Reshaping a nanobody against an L10-interacting MYB domain-containing protein-like target

The starting design is a nanobody whose three binding loops, CDR1, CDR2 and CDR3, rest against two helical stretches of its target, the L10-interacting MYB domain-containing protein-like sequence from Cornus florida. All structures and binding effects here are computed, not measured.

Target: MASQIADVEESALWSTQLERCFVDIMVEEVNKGNMPSGIFTSKCWKKIAEEFKNKTNHAYNVKQLKAKFNRLRTKHCEFSTLLNETTGFGWDAETNTVTADEETWQTYLRAHPNAKCFRKKGCENYKILGVLFNMSTATGQLHYASTQDPPNIDKE

Starting binder: QVQLQESGGGLVQPGGSLRLSCAASGDIYLILTMGWYRQAPGHQRELVAVKPHFGPPKYTESVKGRFTISRDNARKMVYLQMNSLKPEDTAVYYCNAEVILRSLRSDEAYDYWGQGTQVTVSS

Predicted starting complex, target first:
């Protein structure tokens, strides 16, 4: 109960701007080489928490930041799963998400109810989160799932 | 404004080795992938090897076991160690980086390319 209530409250308190600031801080640590094996050390988490407080005036502790990190990982995983689904889905570059008719969506949502949020808009910061969570695929798969050029861009 | 600076190409005999290097600089927030492509005369540019920030590299089948890609993420460098070179490896080799720009507030990524370095394998 307390854990579930806290997760709902933290989710409701995270604006897009706060989320991006958290992501930016983590990316700086990744660029410095401070995420070996895809995880942050306890020392690094303390640094992230201090920087987040300094930049945002929000004093989330390490436990709360780790919870947000795990929610970001879950959302990234759920969108990645959707992008690997090829049956009946297209791509919309304007919304950075997939498109499908209602029947296709209803079939998918029966197995993946949490993907409902992706009907209108893709996962925020998806490509950045891919680096953080080691969910990146070969460039060809990412190019076909995104609006970027396919791997054969020099065709004459 | 992202620049990729390649080096290390040249002329080598069959069975020889070369090491290509590429440095990325400029308006970089995060490099998603770095890689090497090649283009022989009369052919399309083809993937040789790609390395994501984390995780294993991928190679085109014809170079597996002979070529090794590696990245230094902190220095924004990618390398291609080419061993047991064959005449069919002769091509212009291009460095590629998939980059999210620091000046933009979007997570859209763009491909950047070096100008290419010639690798020639002949007796």
């Amino acid at each position: 109960m307390a854990s579930q209530i806290a997760d709902v409250e933290e989710s409701a308190l995270w604006s897009t701007q706060l989320e991006r600031c958290f992501v930016d801080i983590m990316v700086e640590e990744v660029n410095k080489g401070n995420m070996p094996s895809g995880i942050f050390t306890s020392k690094c988490w303390k640094k992230i928490a201090e920087e987040f407080k300094n930049k945002t005036n929000h004093a989330y502790n390490v436990k709360q930041l780790k919870a947000k990190f795990n929610r970001l990982r879950t959302k990234h995983c759920e969108f990645s799963t959707l992008l690997n689904e090829t049956t009946g889905f297209g791509w919309d570059a304007e919304t950075n998400t997939v498109t499908a008719d209602e029947e296709t969506w209803q079939t998918y949502l029966r197995a993946h109810p949490n993907a409902k949020c992706f009907r209108k808009k893709g996962c925020e910061n998806y490509k950045i989160l891919g680096v953080l969570f080691n969910m990146s695929t070969a460039t060809g798969q990412l190019h076909y799932a995104s609006t970027q050029d396919p791997p054969n861009i020099d065709k004459e | 404004q992202v620049q990729l600076q390649e080096s290390g190409g040249g002329l080598v005999q069959p069975g020889g080795s070369l090491r290509l290097s590429c440095a990325a600089s400029g308006d970089i927030y995060l490099i998603l992938t770095m890689g090497w492509y090649r283009q022989a005369p009369g052919h399309q540019r083809e993937l040789v090897a790609v390395k994501p920030h984390f995780g294993p590299p991928k190679y085109t089948e014809s170079v597996k076991g002979r070529f090794t890609i590696s990245r230094d993420n902190a220095r924004k460098m990618v390398y291609l160690q080419m061993n047991s070179l064959k005449p069919e490896d002769t091509a212009v080799y291009y460095c590629n980086a998939e980059v999210i720009l620091r000046s933009l507030r979007s997570d859209e990524a763009y491909d950047y390319w070096g100008q290419g370095t010639q690798v020639t394998v002949s007796s």

Numbering runs sequentially along each chain, without an antibody scheme. Binder Tyr29, Leu30, His53, Phe54 and Ile100 cover a hydrophobic patch formed by target Val27, Val30, Met35, Ile128 and Val131. Each step mutates the baseline, the best design so far.

Step 1 is Tyr29Ser in CDR1. The tyrosine lies against target Asp24, Val27 and Ile128, hydrogen-bonding to Asp24 and, through its backbone, to Asn31. In the model, the mutation appears to compromise binding severely. No reliable pose emerges, probably because serine can neither cover the patch nor reach the aspartate.

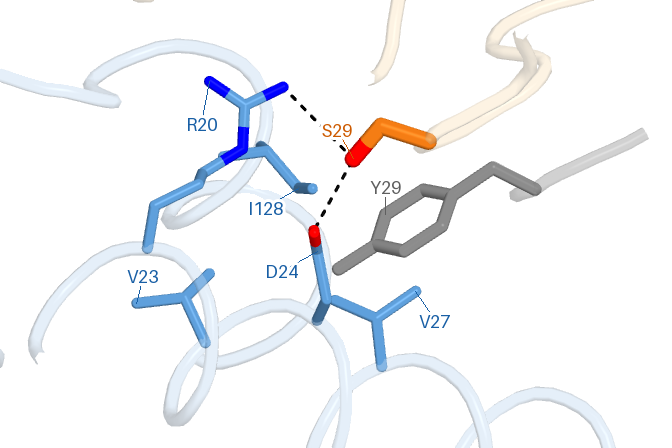
Tyr29Ser, with the old side chain gray, the new one orange, and target residues including Asp24, Val27 and Ile128 blue. Only one of the repeated predictions is pictured each time, with dashes for its possible hydrogen bonds; some don't hold up in repeat predictions, and the text doesn't count them.

Step 2, Arg102Lys, changes a CDR3 residue that grazes target Glu28. The prediction is a probably neutral change, and it is not kept. Lysine makes no lasting contact, suggesting that little depends on this one.

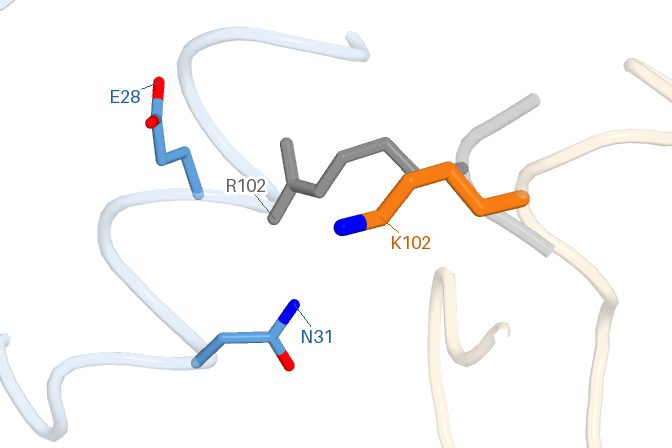
Arg102Lys with target Glu28 and Asn31.

Step 3 is Asp107Leu in CDR3. The aspartate hydrogen-bonds to the target backbone at Asn125 and Tyr126 and rests against Asn125 and Ile128. The predicted consequence is greatly weakened binding. The variant has no dependable placement, plausibly because leucine's side chain cannot form those bonds.

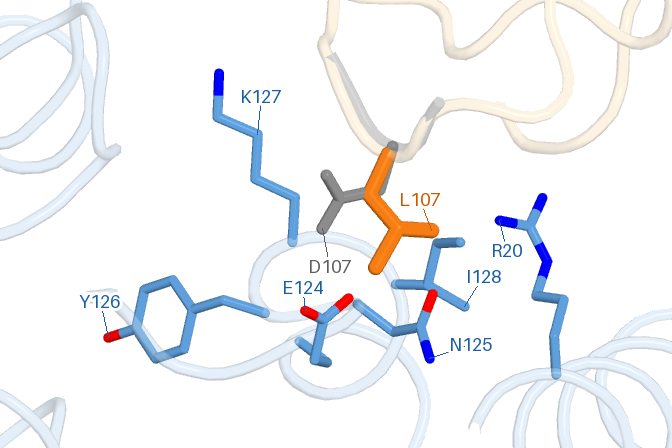
Asp107Leu laid onto the baseline pose, with target Asn125, Tyr126 and Ile128.

Step 4 combines His53Tyr, Glu98Asn and Tyr110Asp. His53 in CDR2 touches target Val30 and Val131; in CDR3, Glu98 has no steady partner and Tyr110 brushes target Gln148. Predicted affinity decreases relative to the baseline. Tyr53 keeps both valines and adds hydrogen bonds to target Asn31 and the Val30 backbone. However, the binder shifts, Leu30 leaves target Val27, and Glu108 approaches target Glu94, where repulsion may help outweigh the gains.

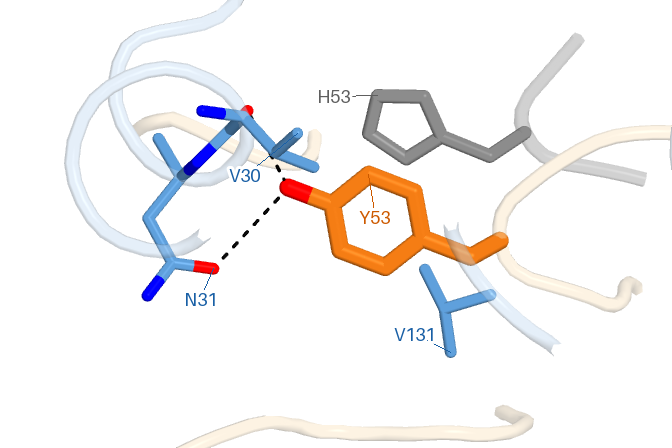
His53Tyr with target Val30, Asn31 and Val131.

Step 5 makes Asp107Arg, Ala109Gly and Asp111Trp in CDR3, replacing the backbone-binding aspartate, an alanine skimming target Lys127 and Gln148, and an unengaged aspartate. The computed effect is to reduce binding. In a shifted pose, Arg107 forms a salt bridge with target Asp24, Glu98 forms one with target Lys127, and Trp111 meets target Gln148, Pro150 and Pro151. These may not repay losing the backbone bonds and placing Arg107 near positively charged target Arg20.

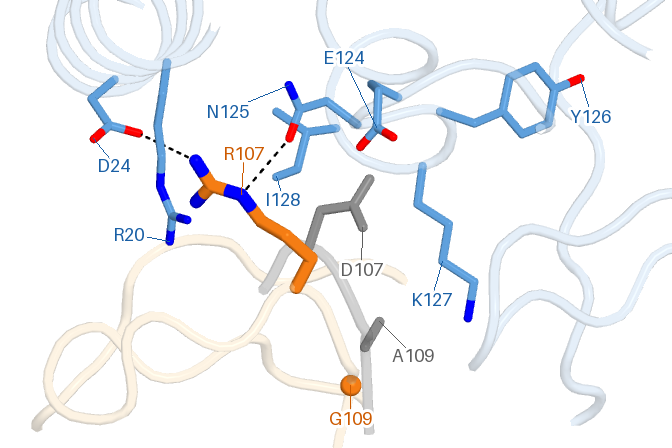
Asp107Arg and Ala109Gly with target Arg20, Asp24, Asn125 and Lys127.

Step 6, Thr33Leu, alters a CDR1 residue with no stable target contact. It yields a binder predicted to be looser. The pose moves, but leucine finds no partner either, so the contacts do not explain the loss.

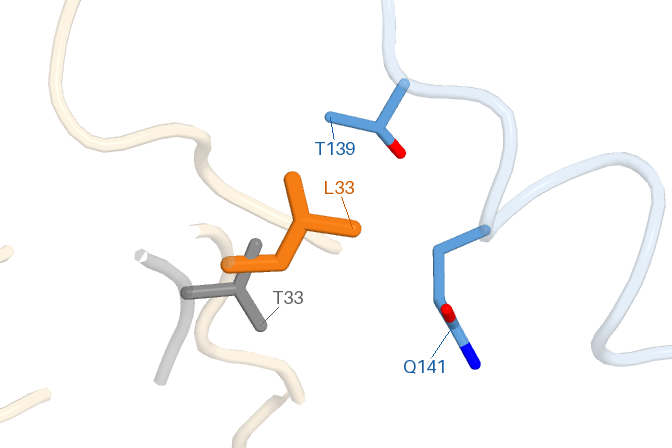
Thr33Leu with target Thr139 and Gln141.

Step 7 combines Leu30Gln, Arg105Tyr and Asp107Thr. Leu30 in CDR1 sits on target Val27, Ile128 and Val131, Arg105 grazes target Arg20, and Asp107 holds the target backbone. Modelled binding appears badly compromised, with no convincing pose. Losing the aspartate is a plausible cause, given step 3, but the effects cannot be separated.

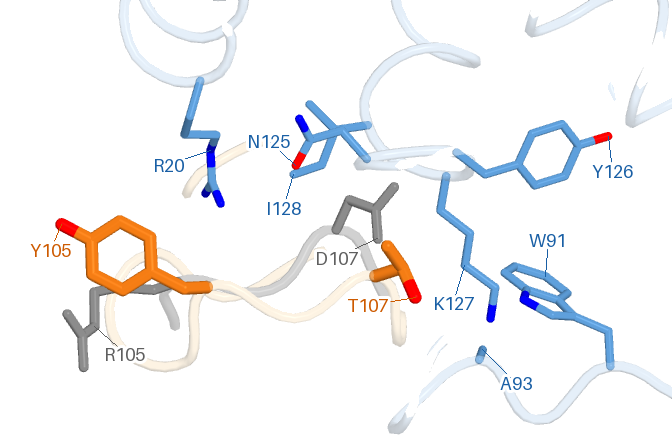
Asp107Thr and Arg105Tyr with target Arg20, Asn125 and Tyr126.

Step 8 makes Leu30Arg on the hydrophobic patch, plus Pro52Ala and Gly55Ser at CDR2 positions without steady contacts. The computed result is probably a much worse binder, and its placement is uncertain. Burying a long, charged side chain could be costly, as could changing the proline and glycine that may shape the loop.

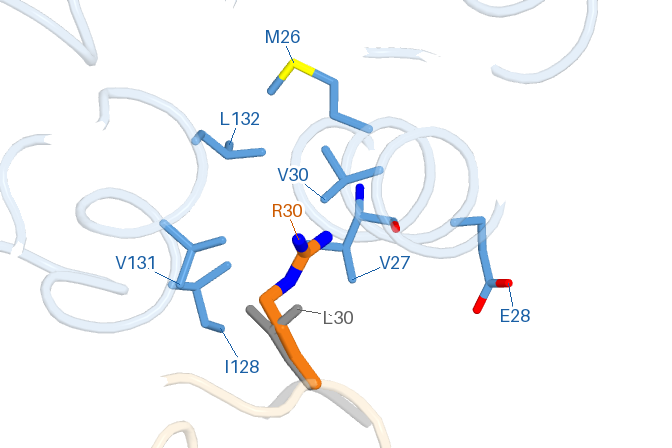
Leu30Arg laid onto the baseline pose, with target Val27, Ile128 and Val131.

Step 9 combines Phe54Arg, Lys58Ile and Arg102Ser. Phe54 in CDR2 nestles against target Val30, Met35 and Val131, Lys58 has no regular partner, and Arg102 brushes target Glu28. The expected consequence is sharply weakened binding. No trustworthy pose results; arginine may suit that nonpolar surface poorly, though it is not tested alone.

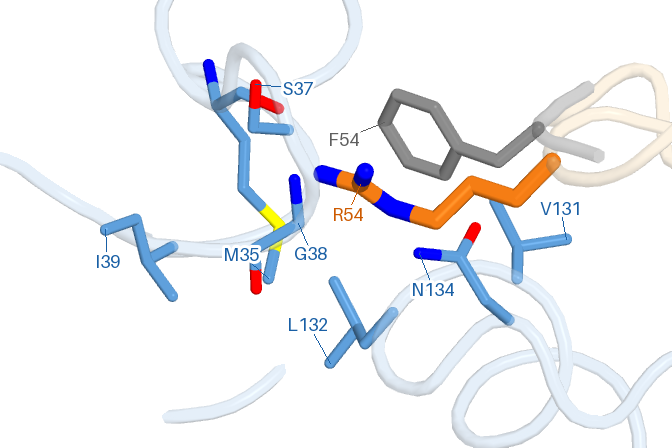
Phe54Arg laid onto the baseline pose, with target Met35, Val131 and Leu132.

Step 10 replaces the same ring through Phe54Ser, alongside Val50Gln and Glu108Thr at positions without lasting contacts. Predicted affinity is roughly maintained, and the baseline stays. Ser54 and Gln50 hydrogen-bond to the target backbone at Val131 and His143, respectively, while Thr108 touches target Glu94. Such gains may offset the missing ring and the packing lost by binder Leu30 and His53.

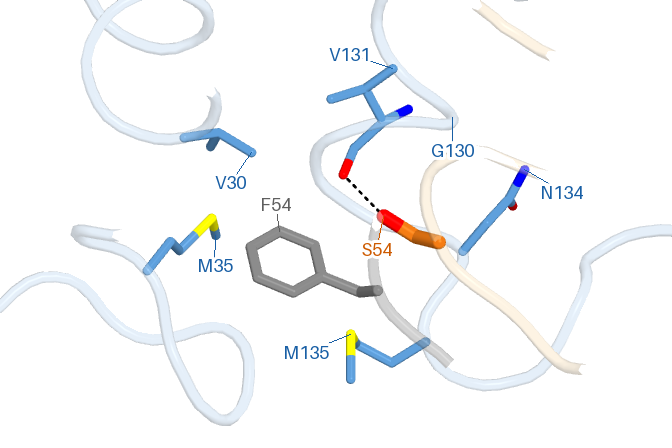
Phe54Ser with target Val30, Met35 and Val131.

Step 11, Leu32Tyr, changes a CDR1 residue lying against target Lys127. Its modelled effect is to reduce binding greatly. No reliable pose is found, perhaps because the ring needs more room than this position offers.

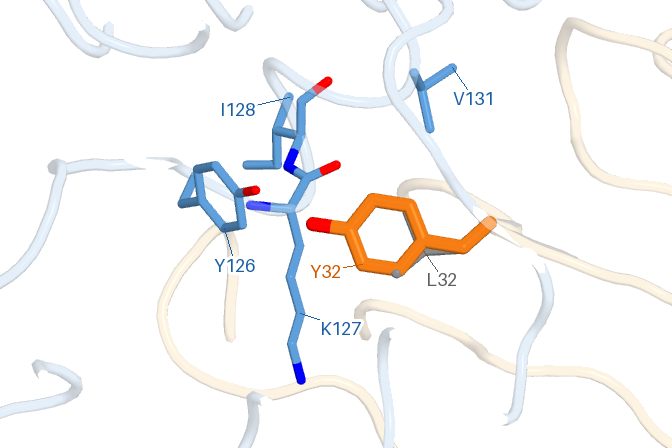
Leu32Tyr laid onto the baseline pose, with target Lys127 and Val131.

Step 12 combines Thr33Tyr, Phe54Trp and Glu98Ser. Of the old residues, only Phe54 steadily touches the target, at Val30, Met35 and Val131. The set yields a looser binder in the prediction. The pose shifts, and Trp54 meets target Met35, Pro36, Val131 and Met135 but not Val30, while Tyr33 makes only glancing contacts. The larger ring may displace CDR2, though any of the mutations could contribute.

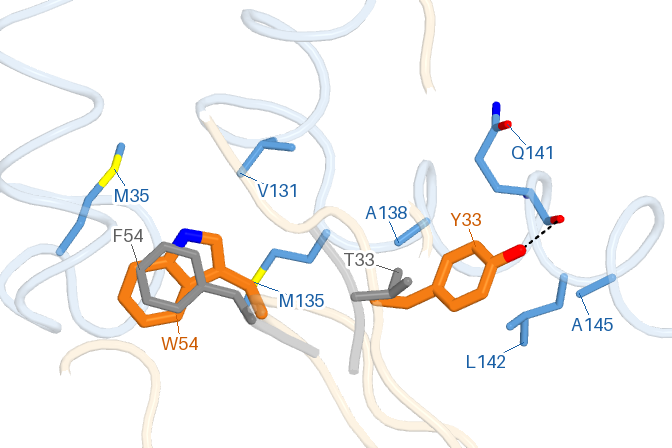
Phe54Trp and Thr33Tyr with target Met35, Val131, Met135 and Leu142.

Step 13, Leu32Glu, returns to the leucine beside target Lys127. It appears to compromise computed binding severely, leaving no dependable pose. Although glutamate could in principle pair with lysine, this result and step 11 suggest a need for a moderately sized nonpolar side chain.

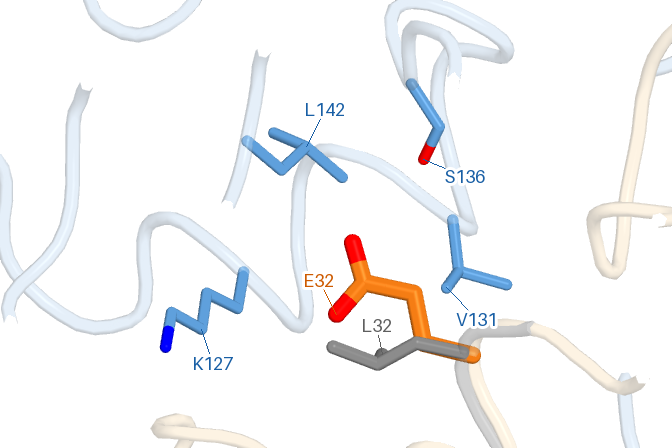
Leu32Glu laid onto the baseline pose, with target Lys127 and Val131.

Step 14 makes Tyr29Trp, Ser106Ala and Asp107Glu. Tyr29 bonds to target Asp24, Ser106 skims target Arg20, and Asp107 bonds to the target backbone. By prediction, this is probably a far worse binder, with no settled placement. Even conservative mutations may spoil hydrogen-bond geometry: tryptophan lacks the hydroxyl, and glutamate is one carbon longer.

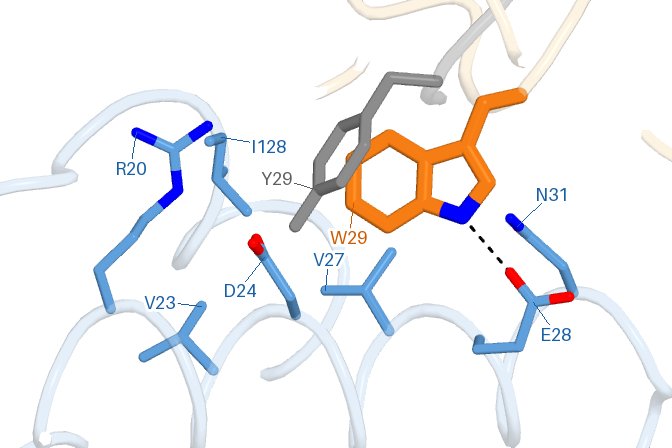
Tyr29Trp with target Asp24, Val27 and Ile128.

Step 15 combines Leu30Ser, Thr33Tyr and Pro52Val. Leu30 covers target Val27, Ile128 and Val131, while the other two lack steady contacts. The predicted consequence is strengthened binding, and this variant becomes the baseline. Ser30 hydrogen-bonds to target Asn31 and still touches Val131. Tyr33 grazes target Thr139, and Val52 grazes target Asn134, Met135 and Thr137. As the pose shifts, Leu32 gains target Gly130, and Phe54 trades target Val131 for Gly38 and Leu132. A small polar residue at position 30 may let the loops settle better, but the credit belongs to the set.

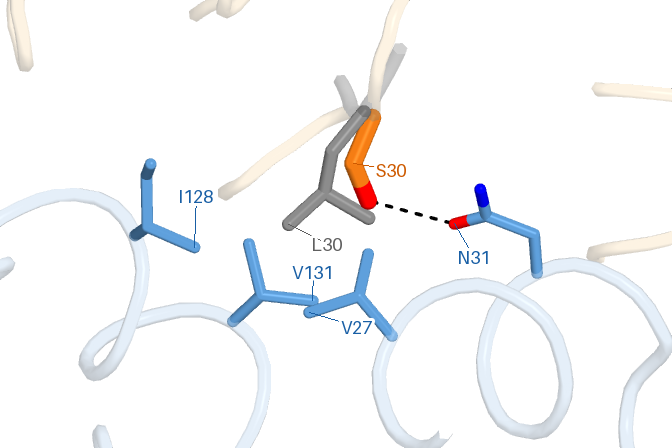
Leu30Ser with target Val27, Asn31, Ile128 and Val131.

Step 16 makes Pro56Asp, Lys58Ser and Asp107Trp. Pro56 and Lys58 brush target Met135 and Gly140, respectively, while Asp107 now bonds to the backbone of target Tyr126, Lys127 and Ile128. Predicted affinity falls steeply from the new baseline. No convincing pose remains, consistent with losing the aspartate's bonds, although the CDR2 mutations may share the blame.

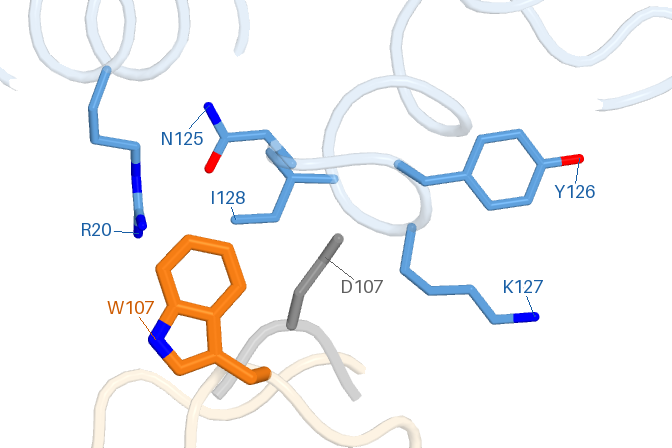
Asp107Trp laid onto the baseline pose, with target Tyr126, Lys127 and Ile128.

Step 17, Tyr33Arg, replaces the tyrosine grazing target Thr139. Its computed effect is to improve binding, and it is kept. The pose shifts again, but arginine only brushes target Thr137, so its own contacts do not explain the gain.

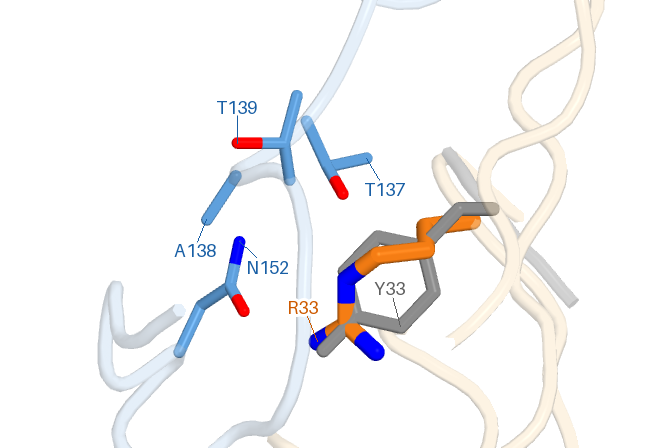
Tyr33Arg with target Thr137, Ala138 and Thr139.

The best design overall carries Leu30Ser, Thr33Arg and Pro52Val. It is predicted to bind far better than the start, with a confidently modelled interface.

Final binder: QVQLQESGGGLVQPGGSLRLSCAASGDIYSILRMGWYRQAPGHQRELVAVKVHFGPPKYTESVKGRFTISRDNARKMVYLQMNSLKPEDTAVYYCNAEVILRSLRSDEAYDYWGQGTQVTVSS

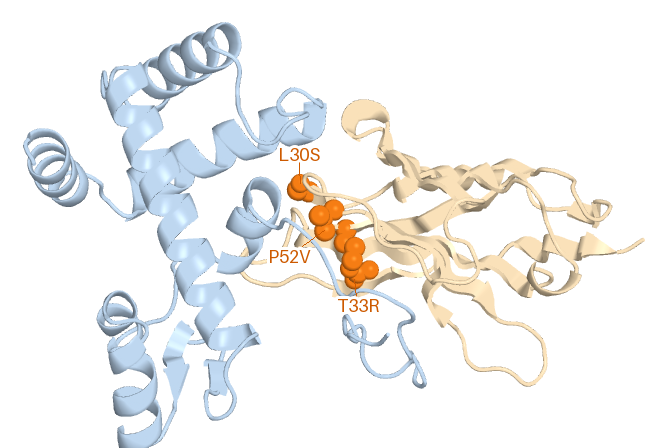
The final complex, with the target pale blue, the binder pale orange, and side chains that differ from the start as orange spheres.

The predictions favor a binder that covers the target's hydrophobic helices and hydrogen-bonds around their edge. In CDR1, that means tyrosine at 29 to reach target Asp24, a small polar residue at 30 beside target Asn31, and leucine at 32. Arginine is preferred to tyrosine at 33, for unclear reasons. In CDR2, His53 and Phe54 cover target Val30 and nearby nonpolar residues, while Val52 lies along the target loop from Asn134 to Thr137. In CDR3, Ile100 rests on target Ile128 and Glu98 forms a salt bridge with target Lys127. Binder Asp107 is worth keeping because every variant replacing it fares worse, although it is not among the final pose's main contacts.

The predictions disfavor serine at 29, tyrosine or glutamate at 32, and leucine at 33. On the weaker evidence of combined mutations, they also disfavor tryptophan at 29, long polar side chains at 30, arginine or tryptophan at 54, and added contacts that come at the price of bringing like charges together.